Side-chain substitutions in a minibinder against a But2 domain protein

The target is the ubiquitin 3 binding protein But2 C-terminal domain-containing protein from Sordariomycetidae.

Target sequence: MQFTTIVLSVLSAAAAVSAAPAQQQKRACEVKYPNALGFPINFHISKDATSNVPNDISFTIPANARGPCSLVYQFPVGTPITTTGNPALNIKALDGPATGSIVGTATFVADGQLHTINSFACRTTMGFELSIAGEAGSVNFSEVQGTGLWMTYNC

Starting binder sequence: QFEFSESEFREIMRQFARQYRRHKERNGSGISFREFLKQRNEEFFRYLMSNPKYRKRLLLFMKAVQ

The two are predicted to dock like this:
Amino acid sequence: MQFTTIVLSVLSAAAAVSAAPAQQQKRACEVKYPNALGFPINFHISKDATSNVPNDISFTIPANARGPCSLVYQFPVGTPITTTGNPALNIKALDGPATGSIVGTATFVADGQLHTINSFACRTTMGFELSIAGEAGSVNFSEVQGTGLWMTYNC
Amino acid sequence: QFEFSESEFREIMRQFARQYRRHKERNGSGISFREFLKQRNEEFFRYLMSNPKYRKRLLLFMKAVQ
């Protein structure tokens, strides 16, 4: 019984794949969701000739977290994101040594893909400002766990 | 049902207070902190206002921020 073989193939290939790459990389990163009273968190970011309305988001990271602390976003396919004008966003750091600086950009699209904005040394408080990068536009969405922005650490 | 530790609740509210102060600095004080919270977390804000465990604490915090 040649089998089988079995033994096979299946196993070998599958095992090698599952063992080598992603899973041997240490466990999955820890995830920290934004500071919130609960979900959804409503974001209404806008800019026009007479007003500029950024929205802040912040995270409380465990004191013993190992870096990097990465800011990411993901909007599942079909997620409502309502925009006008130019929806590109500047991301400004509100805490840490980069405070006041633009630390990344993003255009939120419901493509189901995880996007990394930037990575930082972990701090207990990590706050960010989301603002319209261009002259005019708006971005509106509701954050829930698994939709929107979060941070990863202990990767 | 949500349960916040005391430290979690305080930190979350502190961050919302920071967000509100920054909003006022850029756009004036067109809305109260209560309305700002409600706009950001409407469903959960209503949950806290209806829950005796949290309502008084939330009201005291909102008064202190004003």
């Amino acid at each position: 019984m040649q089998f089988t073989t079995i033994v096979l193939s299946v196993l070998s290939a599958a095992a090698a794949v599952s063992a080598a790459p992603a899973q041997q990389q240490k466990r999955a990163c820890e995830v920290k969701y934004p500071n919130a009273l609960g979900f959804p968190i409503n974001f209404h970011i806008s800019k026009d000739a007479t007003s500029n309305v950024p929205n802040d988001i912040s995270f409380t990271i465990p004191a013993n977290a190992r870096g990097p602390c990465s800011l990411v976003y993901q909007f599942p396919v079909g997620t409502p994101i309502t925009t006008t004008g130019n929806p590109a966003l500047n991301i400004k750091a509100l805490d840490g040594p980069a405070t006041g600086s633009i630390v990344g950009t993003a255009t939120f699209v419901a493509d189901g893909q995880l996007h990394t904005i930037n990575s930082f040394a972990c701090r207990t408080t990590m706050g960010f400002e989301l603002s319209i990068a261009g002259e005019a536009g708006s971005v509106n969405f509701s954050e829930v766990q698994g939709t929107g922005l979060w941070m990863t650490y202990n990767c | 049902q949500f349960e916040f530790s005391e430290s979690e609740f305080r930190e979350i509210m502190r961050q919302f207070a920071r967000q509100y102060r920054r909003h006022k600095e850029r756009n004036g004080s067109g809305i109260s902190f209560r309305e700002f919270l409600k706009q950001r977390n409407e469903e959960f804000f209503r949950y806290l206002m209806s829950n005796p465990k949290y309502r008084k604490r939330l009201l005291l915090f909102m008064k202190a921020v004003q």

All structures and binding effects described here come from computation rather than measurement.

1. When introduced into the starting binder, Q39D+E43G is predicted to improve binding. Binder Gln39 only grazes the target's Asn42, whereas Asp39 forms a backbone hydrogen bond to it. Glycine at 43 gives up the packing of Glu43 on target Pro40, and binder Asn41 loses its hydrogen bond to that proline's backbone. The new bond may outweigh these losses, although neither substitution is tested alone. This mutant becomes the reference, the design on which further substitutions are made.

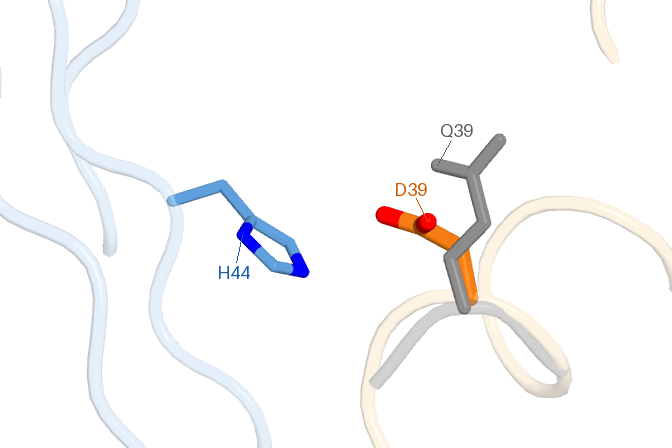
Q39D near target His44, with the old side chain in gray, the new one in orange and target residues in blue. Throughout, dashed lines are the polar contacts of just the one model drawn; some don't hold up in repeat predictions, and the text doesn't count them.

2. When R40E+F44L+Y47E is modeled, the complex is strongly destabilized, and no reliable pose emerges. In the reference, binder Phe44 packs on target Ala36 and Phe39, and binder Tyr47 also rests on Phe39. A smaller leucine and a charged glutamate probably suit this nonpolar patch poorly. Binder Arg40 bonds to target Asn42 from backbone to backbone, so the effect of reversing its charge is less clear. The reference stands.

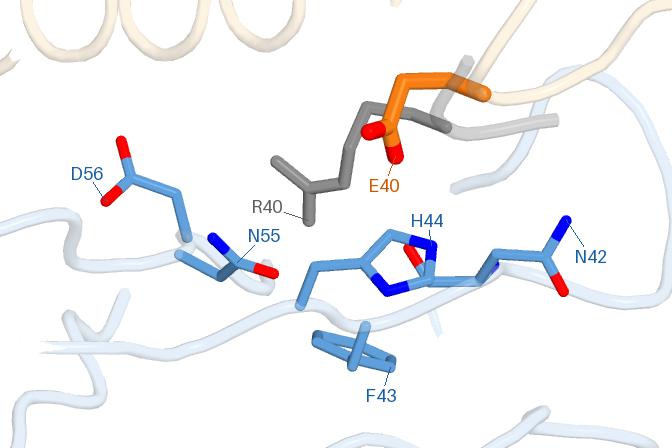
R40E with target Asn42, Phe43, His44, Asn55 and Asp56.

3. I12L+R22M+Y47W is expected to weaken binding greatly, and its placement on the target is uncertain. Binder Arg22 normally packs on target Asp56 and Leu94 and forms salt bridges with Asp56 and Glu129. Methionine cannot pair with these acids, a plausible cause of the decline. The other substitutions reshape binder side chains that lie on target Ala36 and Phe39 and may contribute. None is kept.

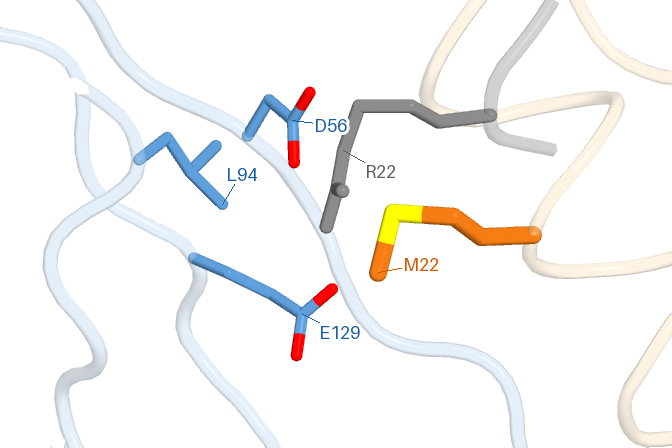
R22M with target Asp56, Leu94 and Glu129.

4. The predicted change in binding for Q15T+R40N+F44Y+Y47F is a large decrease, again without a dependable pose. Threonine shortens the binder side chain that packs on target Ser58, and asparagine replaces the arginine whose backbone pairs with target Asn42. The aromatic substitutions in effect move a hydroxyl from binder position 47 to 44, where it may be awkward against target Ala36 and Phe39. These effects cannot be separated, and the reference is unchanged.

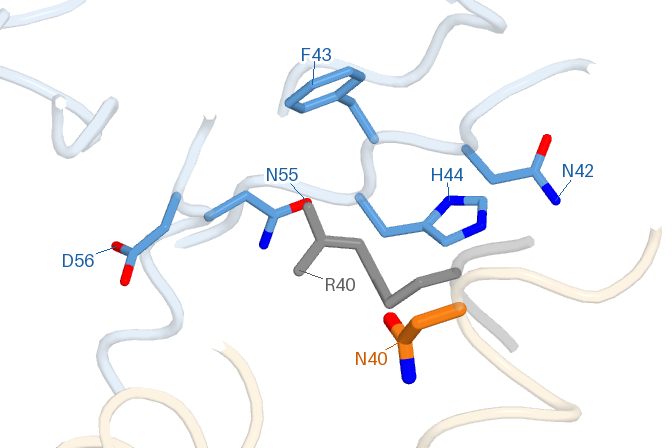
R40N, laid onto the reference pose, with target Asn42, Phe43, His44, Asn55 and Asp56.

5. In this binder, F16K+Q19E+R40P is predicted to impair binding severely, leaving no credible docked structure. Each substitution has a possible liability. Lys16 puts a charge where phenylalanine packs on target Ala36, and Glu19 puts an acid where glutamine packs on target Asp56. Proline at binder position 40 lacks an amide hydrogen and restricts the main chain, which could disrupt the pairing with target Asn42. The mutant is discarded.

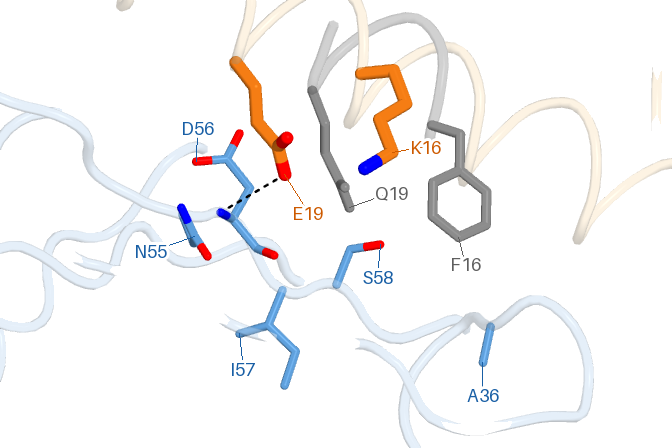
Q19E and F16K with target Ala36, Asn55, Asp56, Ile57 and Ser58.

6. Modeling R18F+R26S+F44A+Y47M gives a less stable complex. The binder loses the salt bridges from Arg18 to target Asp95 and from Arg26 to target Glu129, along with the packing of Tyr47 on target Phe39. None of these three replacements makes a lasting contact. Ala44 lies on target Leu37 and Gly38 instead of Ala36 and Phe39, and binder Phe4, Ile12 and Asn41 also reach Leu37. These new contacts apparently fail to compensate, and the reference is retained.

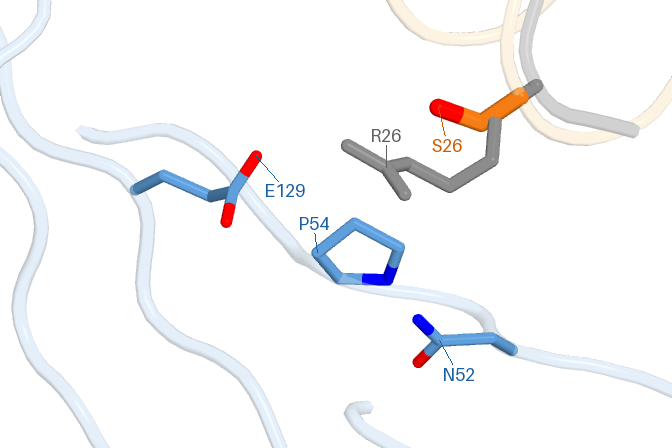
R26S with target Asn52, Pro54 and Glu129.

7. Q19M+R26Q+F44M is expected to weaken binding sharply, and no pose can be assigned with confidence. Methionine removes the polar amide of binder Gln19 beside target Asp56. Glutamine at 26 cannot keep the salt bridge to target Glu129, and flexible Met44 replaces the flat ring against target Ala36 and Phe39. This mutant alone cannot show which change matters, and it is set aside.

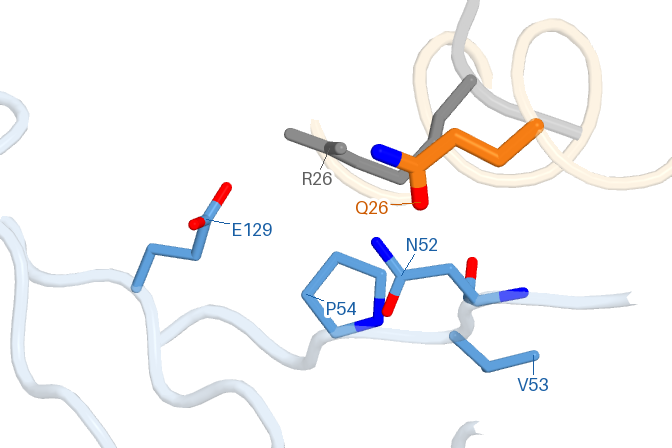
R26Q with target Asn52, Val53, Pro54 and Glu129.

8. For E11K+Q19L+F44Y, the computed effect is a large loss of binding, with no well-defined pose. Lysine replaces binder Glu11, which hydrogen bonds to target Thr125, and leucine puts a branched nonpolar group beside target Asp56. F44Y again adds a hydroxyl at the patch formed by target Ala36 and Phe39. Its presence in mutant 4 as well makes it suspect, without proving it responsible. The reference stays.

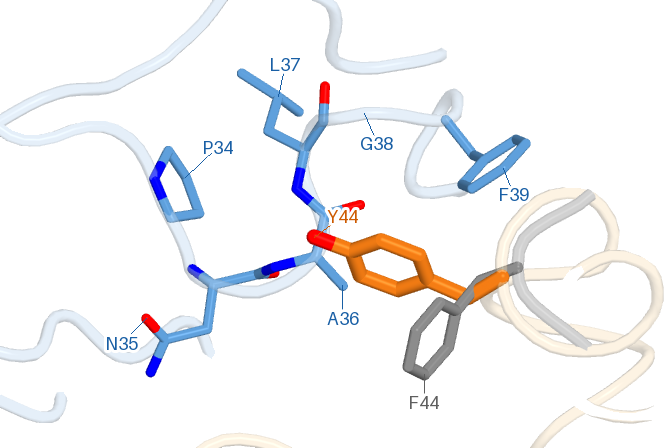
F44Y, laid onto the reference pose, with target Pro34, Asn35, Ala36, Leu37, Gly38 and Phe39.

9. Once introduced, F2L+F16Y+R26Q+N27A is predicted to improve binding. Binder Gln26 still packs on target Pro54 and replaces the salt bridge to Glu129 with a hydrogen bond. It also removes a positive charge near target Lys92, which may relieve repulsion. Ala27 packs on target Val53, which asparagine only brushes. Leu2 lies on target Gly38 instead of Phe39, while Tyr16 touches target Asn35, Ala36 and Ile41 only lightly. Elsewhere, binder Gln19 and Asn41 gain hydrogen bonds, and Arg40 packs on target Ile41. All four substitutions enter the reference.

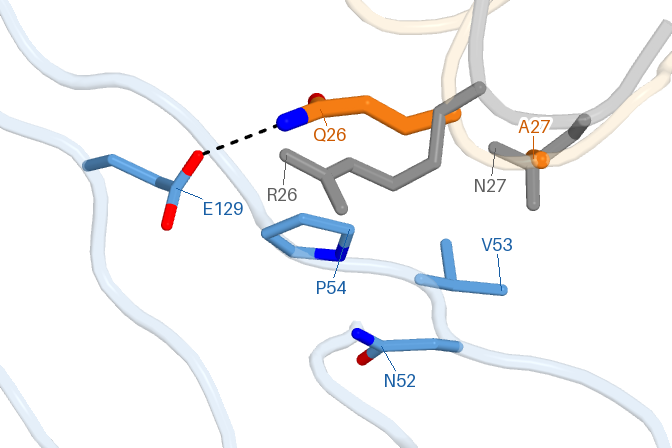
R26Q and N27A with target Asn52, Val53, Pro54 and Glu129.

10. With Q19M+N41V+A64L, the modeled complex is stabilized. Binder Met19 gives up a hydrogen bond to target Ser58 but packs along Asn55 and Asp56. Val41 trades a hydrogen bond to the backbone of target Ala36 for packing on target Ile41, a natural partner for a nonpolar side chain. Position 64 makes no persistent contact before or after. The pose shifts, with binder Glu8 replacing Glu11 on target Thr60 and Gln15 engaging target Asp56. This mutant becomes the reference. Since it carries both Q19M and R26Q, F44M is the likeliest liability in mutant 7, although the backgrounds differ.

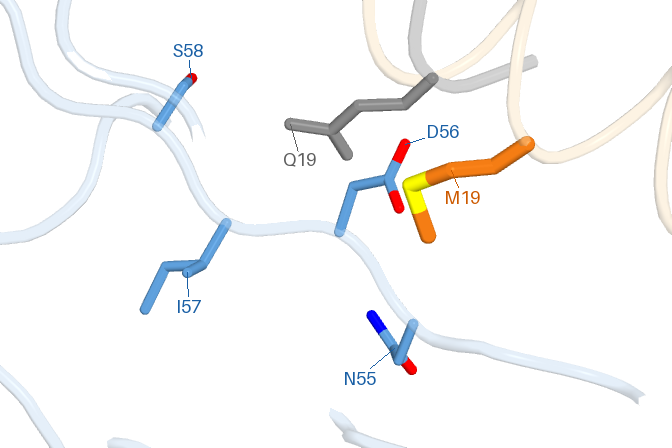
Q19M with target Asn55, Asp56, Ile57 and Ser58.

11. E8Y+A27R is expected to weaken binding. Binder Glu8 forms a salt bridge with target Lys32 and packs on Thr60, whereas Tyr8 packs on Asn35 and bonds to the backbone of Ala36. Ala27 has no stable contact in the shifted reference, while Arg27 bonds to target Ser46 and Ser51 and packs on Val53. However, binder Leu2, Arg40 and Val41 lose contacts with target Phe39, Asn55 and Ile41, respectively. The larger side chains seem to gain local contacts at the expense of the wider fit. Neither is kept.

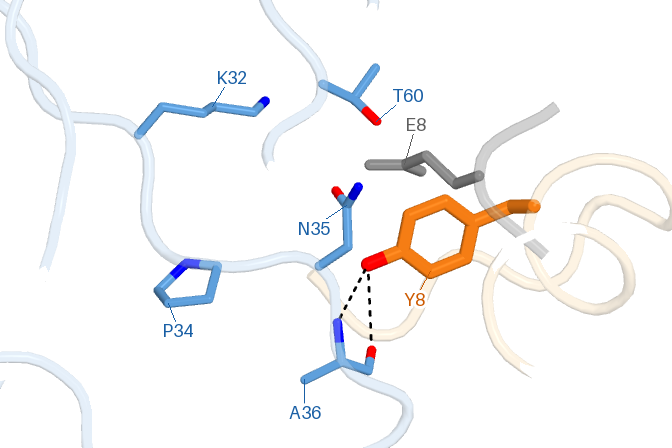
E8Y with target Lys32, Pro34, Asn35, Ala36 and Thr60.

12. The predicted result of L2M+E11L+R40M is a large decrease in binding. Binder Met2 loses the packing of leucine on target Gly38 and Phe39, and Leu11, like the glutamate before it, makes only glancing contacts. Met40 preserves the backbone bond to target Asn42 but loses arginine's packing on His44 and hydrogen bond to Asn55. Binder Asp39 also loses its bond to target His44. The Arg40 side chain thus appears to contribute beyond its backbone pairing. The reference is unchanged.

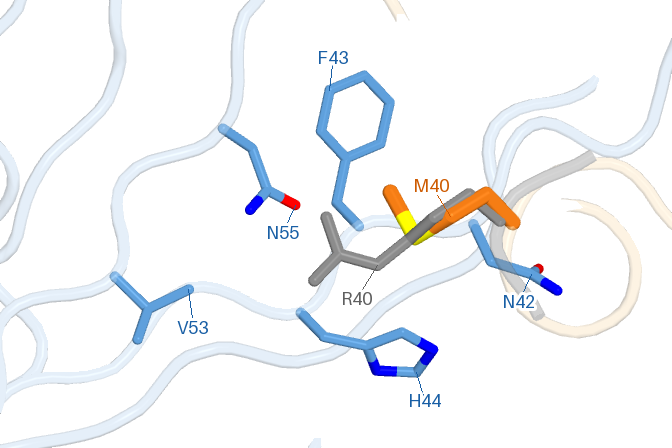
R40M with target Asn42, Phe43, His44, Val53 and Asn55.

13. Placed in this binder, E8R+Q15Y is predicted to impair binding severely, and no trustworthy pose results. Arginine at 8 would turn the attraction to target Lys32 into repulsion. Binder Gln15 packs on target Asp56 and hydrogen bonds to its backbone and to Ser58, an arrangement that a bulky, rigid tyrosine is unlikely to reproduce. Both substitutions are dropped.

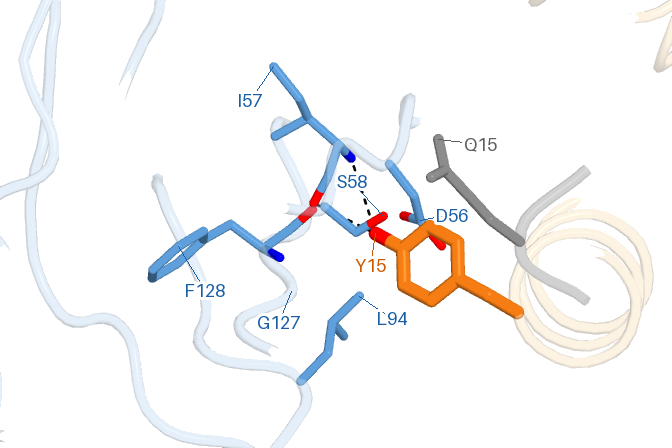
Q15Y with target Asp56, Ile57, Ser58, Leu94, Gly127 and Phe128.

14. When Q15A+G43E is modeled, the complex is destabilized. Binder Ala15 cannot make glutamine's side-chain hydrogen bonds and only skims target Asn35 and Ser58. Glu43 restores the original packing on target Pro40. The pose moves, bringing binder Phe4 and Ile12 onto target Leu37 and breaking a salt bridge from binder Arg18 to target Asp56. With mutants 4 and 13, this suggests that glutamine's length and polarity suit position 15. The reference stands.

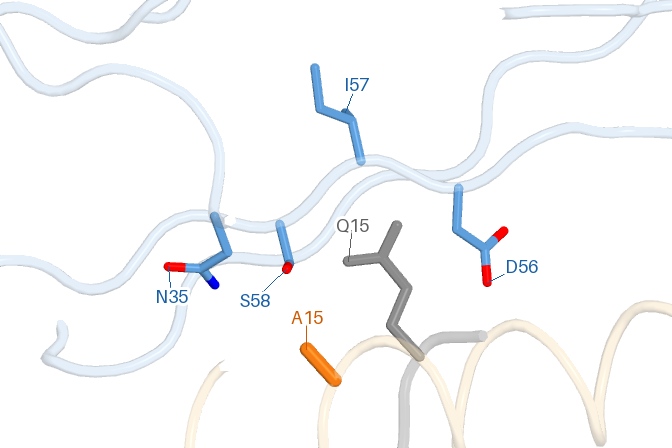
Q15A with target Asn35, Asp56, Ile57 and Ser58.

15. E42P+R46E is expected to improve binding. Neither binder position has a steady target contact beforehand, and afterward Pro42 merely grazes target Asn42, so direct contacts do not explain the result. Proline may stiffen the start of the binder's third helix. The pose shifts so that binder Glu11 replaces Glu8 on target Thr60, and both Glu11 and Arg14 hydrogen bond to target Thr125. Binder Gln15 loses its bond to the backbone of target Asp56, and Ile12 leaves target Ala36. Both substitutions are carried forward.

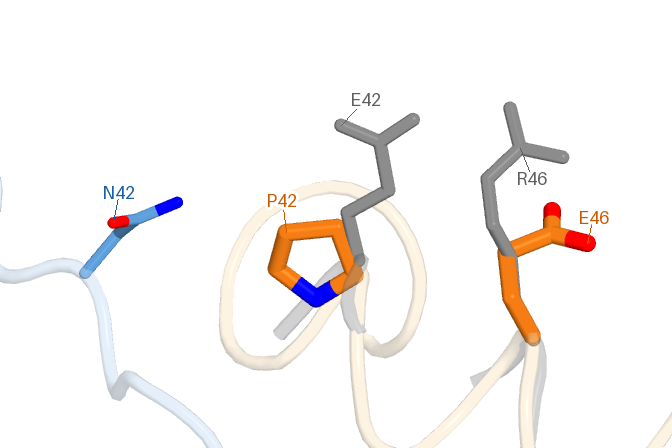
E42P and R46E with target Asn42.

16. For R14E+Y16M+Y47F, the computed change is a steep fall in binding. Binder Glu14 loses arginine's hydrogen bond to target Thr125, and Glu11 also leaves Thr125 and Thr60. Tyr16 packs on target Asn35 and Ala36 and bonds to the Asn35 backbone, whereas Met16 hardly reaches Asn35. Phe47 still packs on target Phe39, so the changes at 14 and 16 are the likelier causes. The reference is retained.

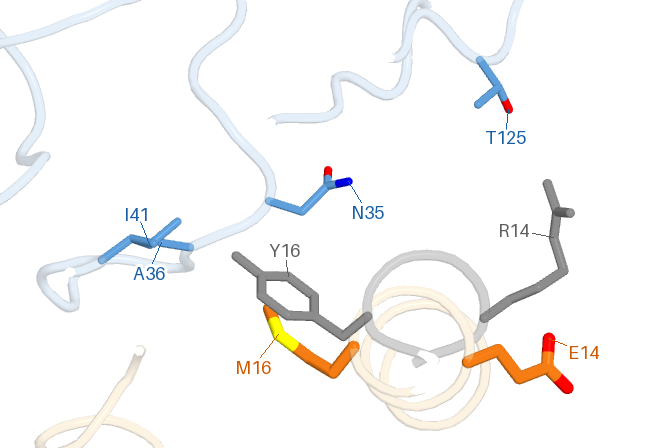
Y16M and R14E with target Asn35, Ala36, Ile41 and Thr125.

The best design is mutant 15, which combines F2L+F16Y+Q19M+R26Q+N27A+Q39D+N41V+E42P+E43G+R46E+A64L. It has a confidently modeled interface and is predicted to bind far better than the starting binder.

Final binder sequence: QLEFSESEFREIMRQYARMYRRHKEQAGSGISFREFLKDRVPGFFEYLMSNPKYRKRLLLFMKLVQ

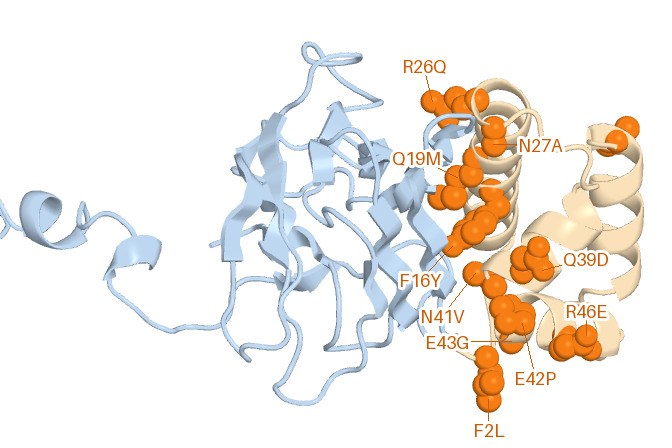
The final complex, with the target in pale blue, the binder in pale orange and side chains that differ from the start as orange spheres.

Because every mutant combines substitutions, preferences at single positions remain inferences. Along the binder's first helix, the predictions favor Arg18 and Arg22 opposite the target's acidic Asp95, Asp56 and Glu129, with neutral Gln26 bonding to Glu129 near Lys92. They favor polar Glu11 and Arg14 at target Thr125, Gln15 at Ser58, and Tyr16 against Asn35 and Ala36. Nonpolar Met19 lies along target residues 56 to 58, and small Ala27 meets Val53.

Further along the binder, the predictions favor backbone hydrogen bonds from Asp39 and Arg40 to target Asn42, a long polar side chain at 40, and nonpolar Val41 against target Ile41. Aromatic Phe44 and Tyr47 cover the patch formed by target Ala36 and Phe39.

The models argue against replacing binder Gln15, Arg40 or Phe44, since each is changed in several mutants and all of those are predicted to bind less well. They also disfavor removing the charge of Arg22 or placing charged side chains at binder positions 16 and 47. New contacts with target Leu37 are no sign of progress, as they arise only in mutants with weaker predicted binding.